A binder to this site on the DUF4248 domain-containing protein from Bacteroides had to accommodate both charged and nonpolar chemistry. A loop of histidines, leucine and proline ran into a helix with an arginine near its start, and another loop contributed a pair of arginines. The binder was an antibody Fv, numbered here sequentially along each chain. Structures and outcomes alike were computed rather than measured, with each effect drawn from a comparison of modelled interfaces.

Target sequence: MITTTEEPAFLIRSYGKGELAALYLPHLHPRSALASFNDWIGRFPGLGTALQQAGLAANARRYTPAQVKLIVGALGEP

Starting design: VH: QVQLVQSGAEVKKPGASVKVSCKASGYDFDDDYFHWVRQAPGQGLEWMGEIFPEDGTTNYNEKFKSRVTMTRDTSTSTVYMELSSLRSEDTAVYYCARDPLTTNSVLWGQGTTVTVSS VL: DIQMTQSPSSLSASVGDRVTITCRASQGIDSFLAWYQQKPGKAPKLLIYSASSLETGVPSRFSGSGSGTDFTFTISSLQPEDIATYYCQQRYSIPLTFGQGTKLEIK

Predicted structure:
Amino acid sequence: MITTTEEPAFLIRSYGKGELAALYLPHLHPRSALASFNDWIGRFPGLGTALQQAGLAANARRYTPAQVKLIVGALGEP
Amino acid sequence: QVQLVQSGAEVKKPGASVKVSCKASGYDFDDDYFHWVRQAPGQGLEWMGEIFPEDGTTNYNEKFKSRVTMTRDTSTSTVYMELSSLRSEDTAVYYCARDPLTTNSVLWGQGTTVTVSS
Amino acid sequence: DIQMTQSPSSLSASVGDRVTITCRASQGIDSFLAWYQQKPGKAPKLLIYSASSLETGVPSRFSGSGSGTDFTFTISSLQPEDIATYYCQQRYSIPLTFGQGTKLEIK
Repeated sequence: MITTTEEPAFLIRSYGKGELAALYLPHLHPRSALASFNDWIGRFPGLGTALQQAGLAANARRYTPAQVKLIVGALGEP
Repeated sequence: QVQLVQSGAEVKKPGASVKVSCKASGYDFDDDYFHWVRQAPGQGLEWMGEIFPEDGTTNYNEKFKSRVTMTRDTSTSTVYMELSSLRSEDTAVYYCARDPLTTNSVLWGQGTTVTVSS
Repeated sequence: DIQMTQSPSSLSASVGDRVTITCRASQGIDSFLAWYQQKPGKAPKLLIYSASSLETGVPSRFSGSGSGTDFTFTISSLQPEDIATYYCQQRYSIPLTFGQGTKLEIK
């Protein structure tokens, strides 16, 4: 789907975990952004389980587009 | 297990450049930052900048930005820091440090002494 | 840049004493603070990350607390091998600045 805004639109696609975290928390150093982002996901009811059911491995370095959609649905767009 | 081994001590004249290497053994480049931190004799730690070896992205402390270049060679798992236009106050021990995005373990190299004297 | 101010700059204490070092940030850094130990002639060693989390293998006598701008590092019972200089470092944003260091000596 193509969206038009005054700012760049967020696209559902595969992202590195650090890459996605930096979009949500752009003022933080990437290592700190990922730590905070993982905490957000862990605290949101049911999100961790939904991601696992969508194929997220414990040591995965990236999210698939389906997993990104789940995250954005829970947390909102960055 | 991962070890960071840095190049040997350097003695330089003012105005010269120095290039310090930091080889990561037992490591495939992942989502890791490599930092460069220096310490002048009897002084504290000073962060100079970082490189993300996967894509070569760098972030420099503005204090050094005009004189520092950080690079990597993925085939040898080595990162480099080059400091140009050396002055006597650049005399220090230069450390590399590996800071993985996915763990909280920060690993440091042994340090490289750079002496700048006329 | 975020400035980190440590107190005290140096201290002497006896084996068994409780030692406290403070670190103040010039702006809020949430809990993105690390504590490092540096022994003479050695590279720094990470002791505490995220203000209060102990790195693997670090003795439990070391602890950290705080958030925002004010942080505390504590050694509950000082040991002879704890002679070192201790640094805080903010990891909130670049440049990743260190405090000026606290030199700890045994009486």

Each mutant was built on the running best, initially the starting design, and compared with it.

In the light F32A mutant, predicted recognition of the target was poorer. The CDR-L1 phenylalanine had packed against target L28 and S32, and with alanine the complex could not be modelled reliably. A methyl group probably could not replace the surface that the ring had offered.

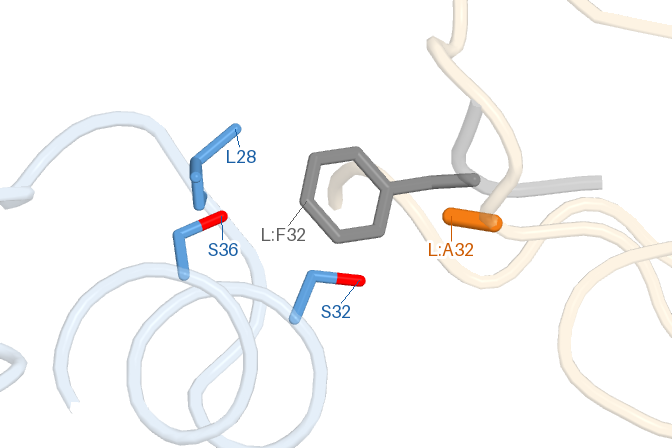
Light F32A is shown with target L28, S32 and S36, with the old side chain in gray, the new one in orange and target residues in blue. Throughout, dashed lines are the polar contacts of just the one model drawn; the description keeps to bonds found in a majority of the models.

The light Y92H mutant was predicted to bind about as well as the running best and was not kept. Like tyrosine, histidine at this CDR-L3 position lay against target L28 and made a backbone-to-backbone hydrogen bond with target H29. A smaller ring apparently served equally well.

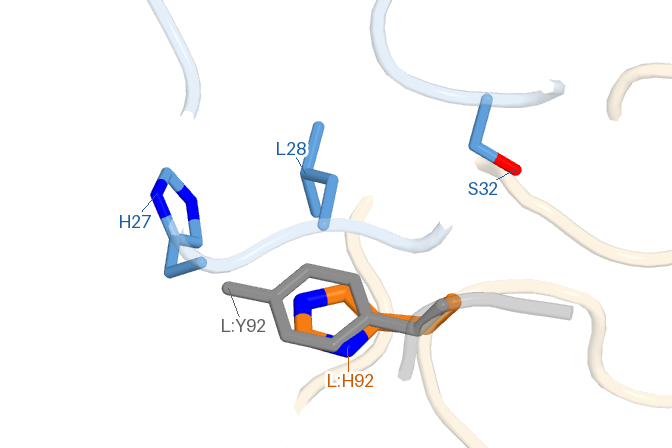
Light Y92H is shown with target H27, L28 and S32.

Following light R91V, the modelled complex was more stable. The CDR-L3 arginine had placed its positive charge close to target R31. Valine removed that likely repulsion while preserving the backbone hydrogen bond to target S32. Contacts also shifted on the other chain: heavy D30 and D31 gave up their salt bridges to target R61, heavy D32 formed one, and heavy D31 and E54 paired with target R62. This mutant became the running best.

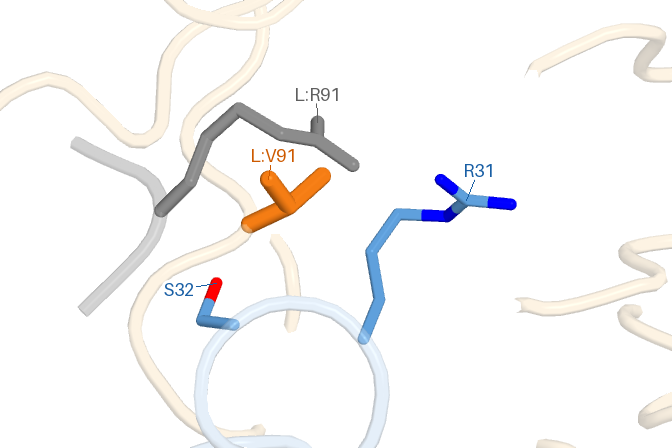
Light R91V is shown with target R31 and S32.

According to the prediction, heavy Y33W with light V91R/Y92H made the binder worse at holding the target. The CDR-H1 tryptophan rested on target P30 as tyrosine had, and light H92 retained the contacts of Y92. Light R91 brought positive charge back beside target R31, and the heavy-chain salt bridges gained with valine disappeared. The returning arginine was a plausible cause, given the previous mutant, but the effect of the tryptophan was not isolated.

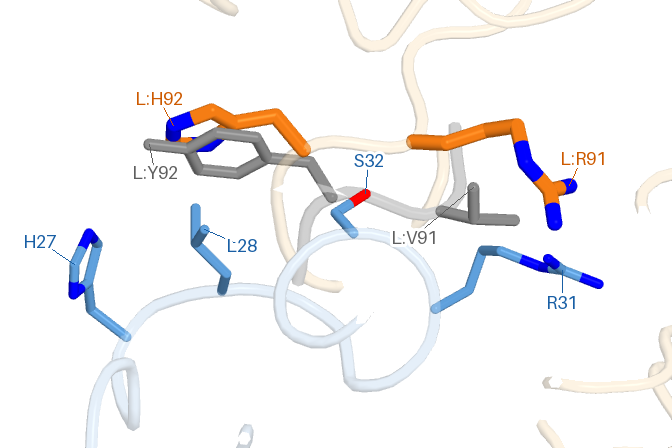
Light V91R/Y92H is shown with target H27, L28, R31 and S32.

The mutant combining heavy Y33F/T103D with light F32S was compared with the running best, and its predicted binding was far worse. Heavy Y33 had lain against target P30, heavy T103 in CDR-H3 had made a backbone hydrogen bond to target R31, and light F32 had covered target S32. No dependable arrangement emerged for the mutant. Losing the light F32 ring had already been costly on its own, although either heavy-chain mutation could have added to the damage.

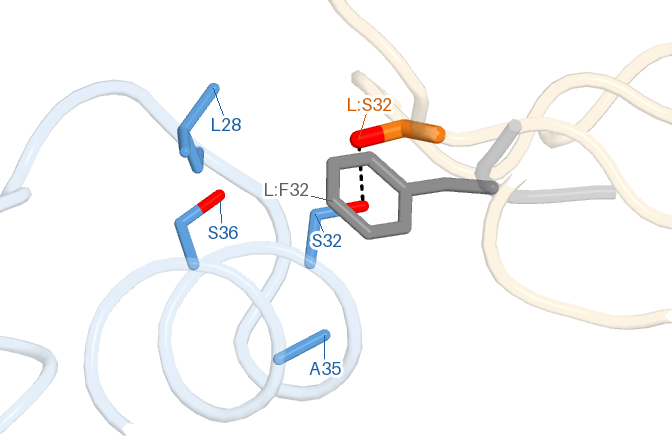
Light F32S is shown with target L28, S32, A35 and S36.

With light S93H, predicted affinity decreased relative to the running best. The CDR-L3 serine had only grazed target H27 and H29, whereas histidine made a hydrogen bond to the backbone of target H27. Heavy P100 also gained a backbone hydrogen bond to target R31. These added contacts did not explain the decline.

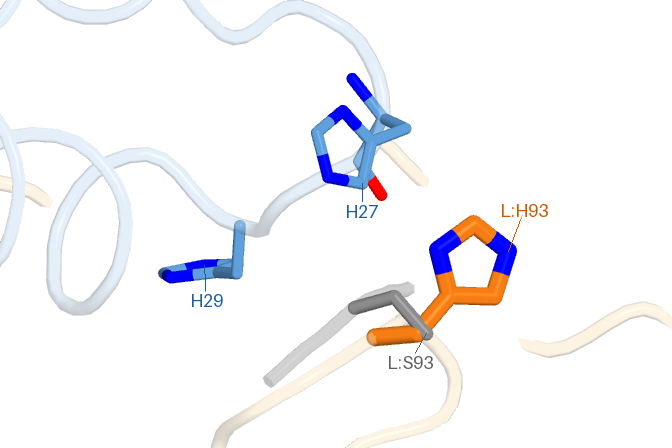
Light S93H is shown with target H27 and H29.

In the light Y92G mutant, modelled recognition of the target was far poorer, and the position of the binder became uncertain. Glycine had no side chain to lay against target L28, and its flexibility may have loosened the backbone that paired with target H29. Together with the tolerated histidine, this suggested that the position benefited from a ring, though not specifically from tyrosine.

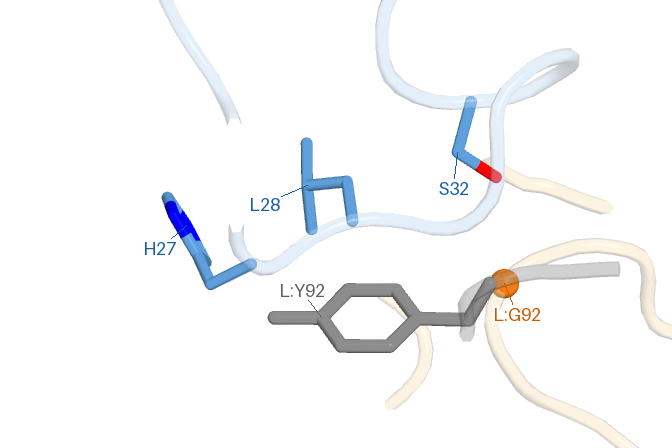
Light Y92G is shown with target H27, L28 and S32.

The heavy F29L mutant was expected to bind about as well as the running best, which stayed in place. Neither side chain at this CDR-H1 position made lasting contact with the target, so exchanging one hydrophobic residue for another plausibly left the interface undisturbed.

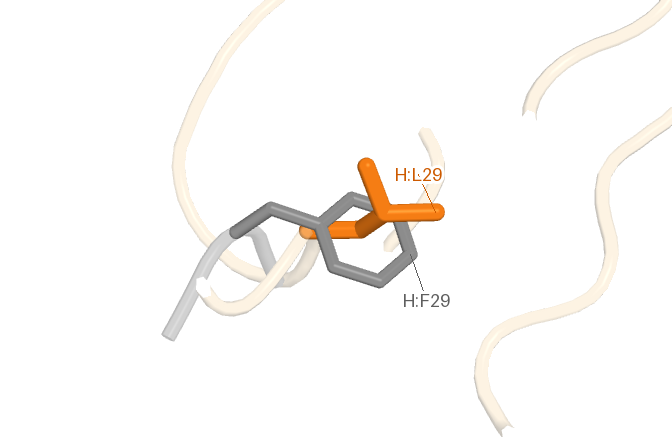
Heavy F29L is shown with no target residue close enough to be drawn.

Following heavy D99Y, the predicted complex was far less stable and could not be placed with confidence. The CDR-H3 aspartate had formed a salt bridge with target R31, an arginine also held by hydrogen bonds from heavy T103 and N104. Tyrosine removed the countercharge and introduced a bulky ring, either of which could have disrupted this cluster.

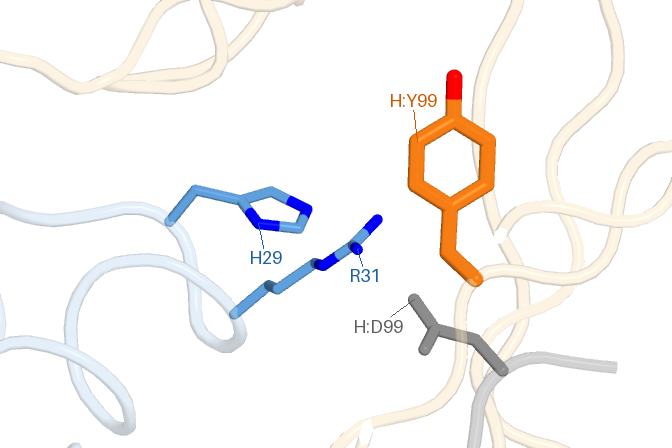
Heavy D99Y is shown with target H29 and R31.

According to the prediction, heavy P100D made the binder no better or worse at holding the target. The CDR-H3 proline had only brushed target R31 and R61, while aspartate made a backbone hydrogen bond to the former and a salt bridge to the latter. However, heavy D32 lost its own bridge to target R61, and heavy D30 replaced D31 at target R62. The acids seemed to have traded partners without a net benefit, and proline was retained.

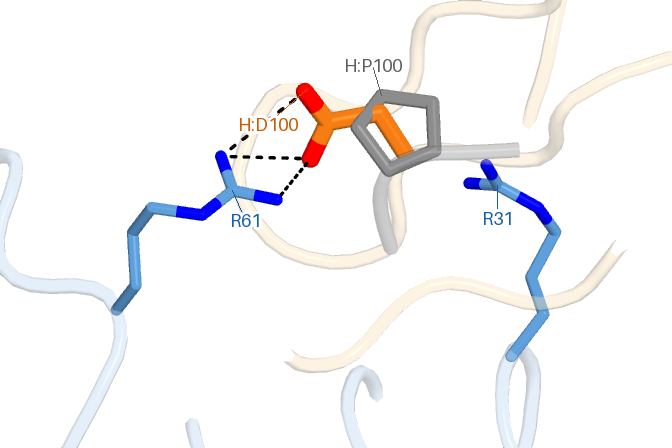
Heavy P100D is shown with target R31 and R61.

The light V91P mutant was assessed against the running best, and its predicted binding was equivalent. Proline preserved the backbone hydrogen bond to target S32 and added packing against target R31. Being compact and nonpolar like valine, it appeared to suit the space beside that arginine equally well. Valine stayed.

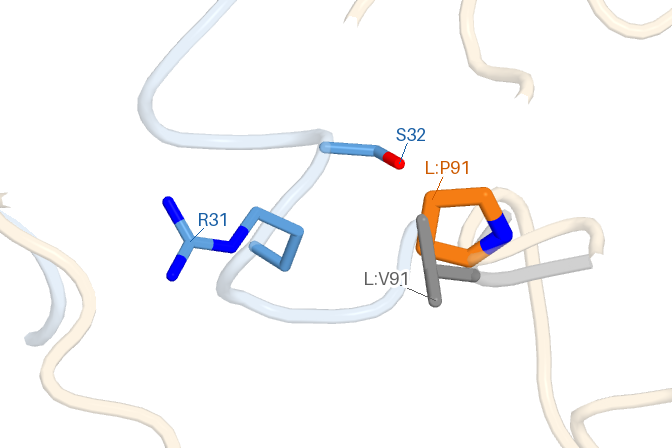
Light V91P is shown with target R31 and S32.

With light L96Y, predicted affinity fell far below that of the running best. The CDR-L3 leucine had packed against target H29, which also made a hydrogen bond with heavy E50. Tyrosine gave no reliable model of the complex. Its longer, rigid side chain may have crowded the space where the two chains met around that histidine.

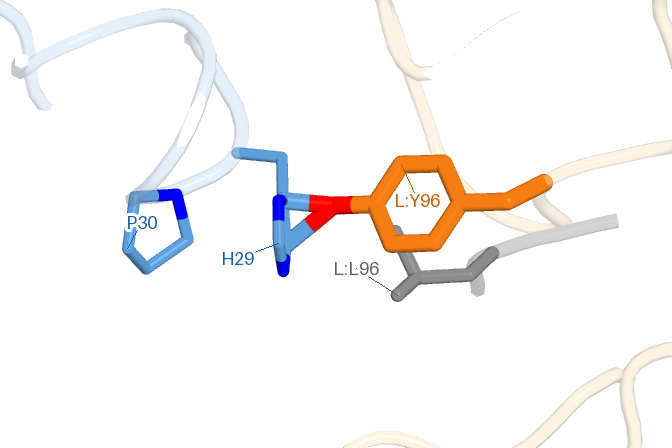
Light L96Y is shown with target H29 and P30.

In the light V91T mutant, predicted recognition of the target was poorer. Valine had made a backbone hydrogen bond to target S32, but with threonine the binding geometry was too uncertain to read. The two residues were nearly alike in shape, which pointed to the hydroxyl as the problem. A preference for nonpolar side chains would fit all four residues tried here, with valine and proline favored over threonine and arginine.

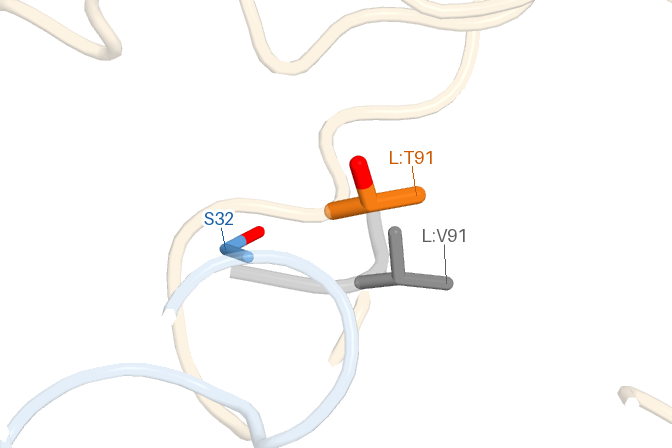
Light V91T is shown with target S32.

The light P95V mutant was predicted to bind the target better and became the running best. Neither residue touched the target consistently, so contacts did not account for the gain. Replacing proline may have let CDR-L3 adjust the neighbouring residues that did touch it.

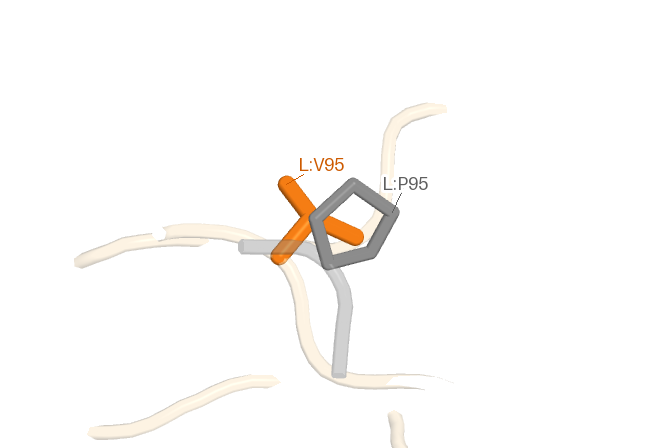
Light P95V is shown with no target residue close enough to be drawn.

Following light I94H, the modelled complex was more stable, and the mutation was carried forward. Isoleucine at this CDR-L3 position had simply packed against target L28. Histidine maintained that packing and added hydrogen bonds to the backbone of target P26 and L28, while heavy L101 gained a backbone hydrogen bond to target R31. The imidazole probably suited this loop because it offered both a flat surface and polar nitrogens.

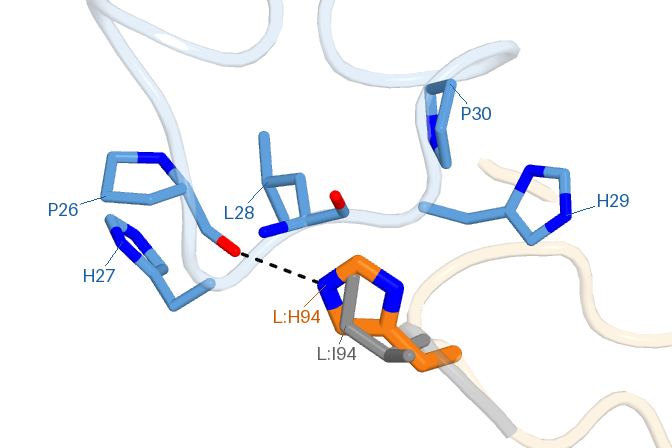
Light I94H is shown with target P26, H27, L28, H29 and P30.

According to the prediction, heavy D31E/F52K/P53F made the binder better at holding the target. In CDR-H1, D31 had formed a salt bridge with target R62. The longer glutamate instead lay against target G16 and made a hydrogen bond to the backbone of target G18, although its charge came close to target E19. In CDR-H2, neither F52 nor P53 had made lasting contact; K52 just reached target E19, and F53 still made none. Heavy E54 no longer sat near the like charge of target E19, and heavy D28 gained a backbone hydrogen bond to target R61. No single mutation could be credited, and all three entered the running best.

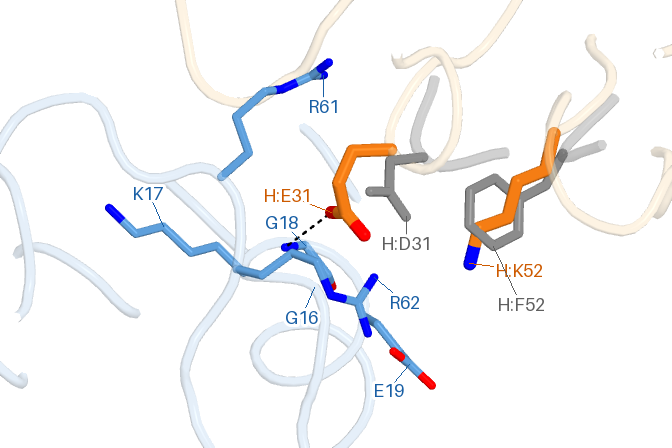
Heavy D31E/F52K is shown with target G16, K17, G18, E19, R61 and R62.

The heavy D30E mutant was compared with the running best, and its predicted binding was equivalent. Glutamate preserved this CDR-H1 position's salt bridge to target R62 and added some packing against it. Either acid seemed able to reach the flexible arginine, and aspartate was retained.

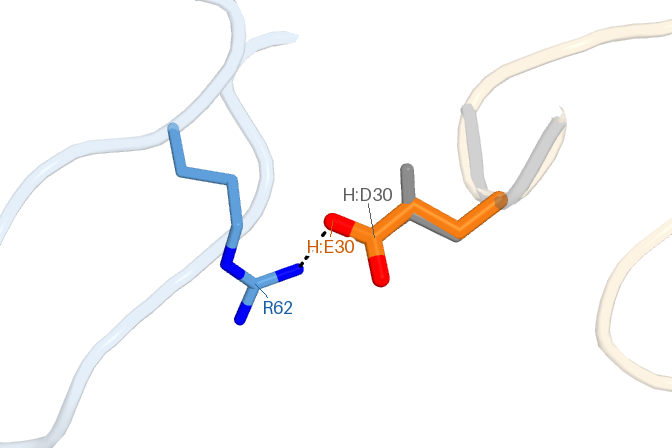
Heavy D30E is shown with target R62.

The best design overall carried heavy D31E/F52K/P53F and light R91V/I94H/P95V. It was predicted to bind far better than the starting design, and its interface was modelled with confidence.

Final design: VH: QVQLVQSGAEVKKPGASVKVSCKASGYDFDEDYFHWVRQAPGQGLEWMGEIKFEDGTTNYNEKFKSRVTMTRDTSTSTVYMELSSLRSEDTAVYYCARDPLTTNSVLWGQGTTVTVSS VL: DIQMTQSPSSLSASVGDRVTITCRASQGIDSFLAWYQQKPGKAPKLLIYSASSLETGVPSRFSGSGSGTDFTFTISSLQPEDIATYYCQQVYSHVLTFGQGTKLEIK

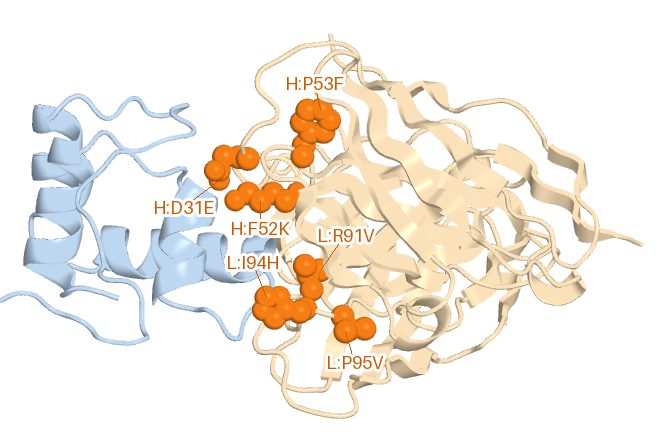
The whole final complex is shown with the target in pale blue, the binder in pale orange and the side chains that differ from the start as orange spheres.

For this target, the predictions favored an acid at heavy 99 to pair with target R31, supported by hydrogen bonds from the rest of CDR-H3, and a compact nonpolar residue, valine or proline, at light 91. Around target L28 they favored phenylalanine at light 32, tyrosine or histidine at light 92, and histidine at light 94 to reach the target backbone. Target H29 was held between light L96 and heavy E50, and target P30 by heavy Y33 and L101. Acids at heavy 28, 30 and 32 met target R61 and R62, with no predicted gain from another at heavy 100. Valine was preferred to proline at light 95, and heavy E31, K52 and F53 were favored as a set. The predictions argued against arginine or threonine at light 91, stripping the ring from light 32 or 92, histidine at light 93, and tyrosine at light 96 or heavy 99.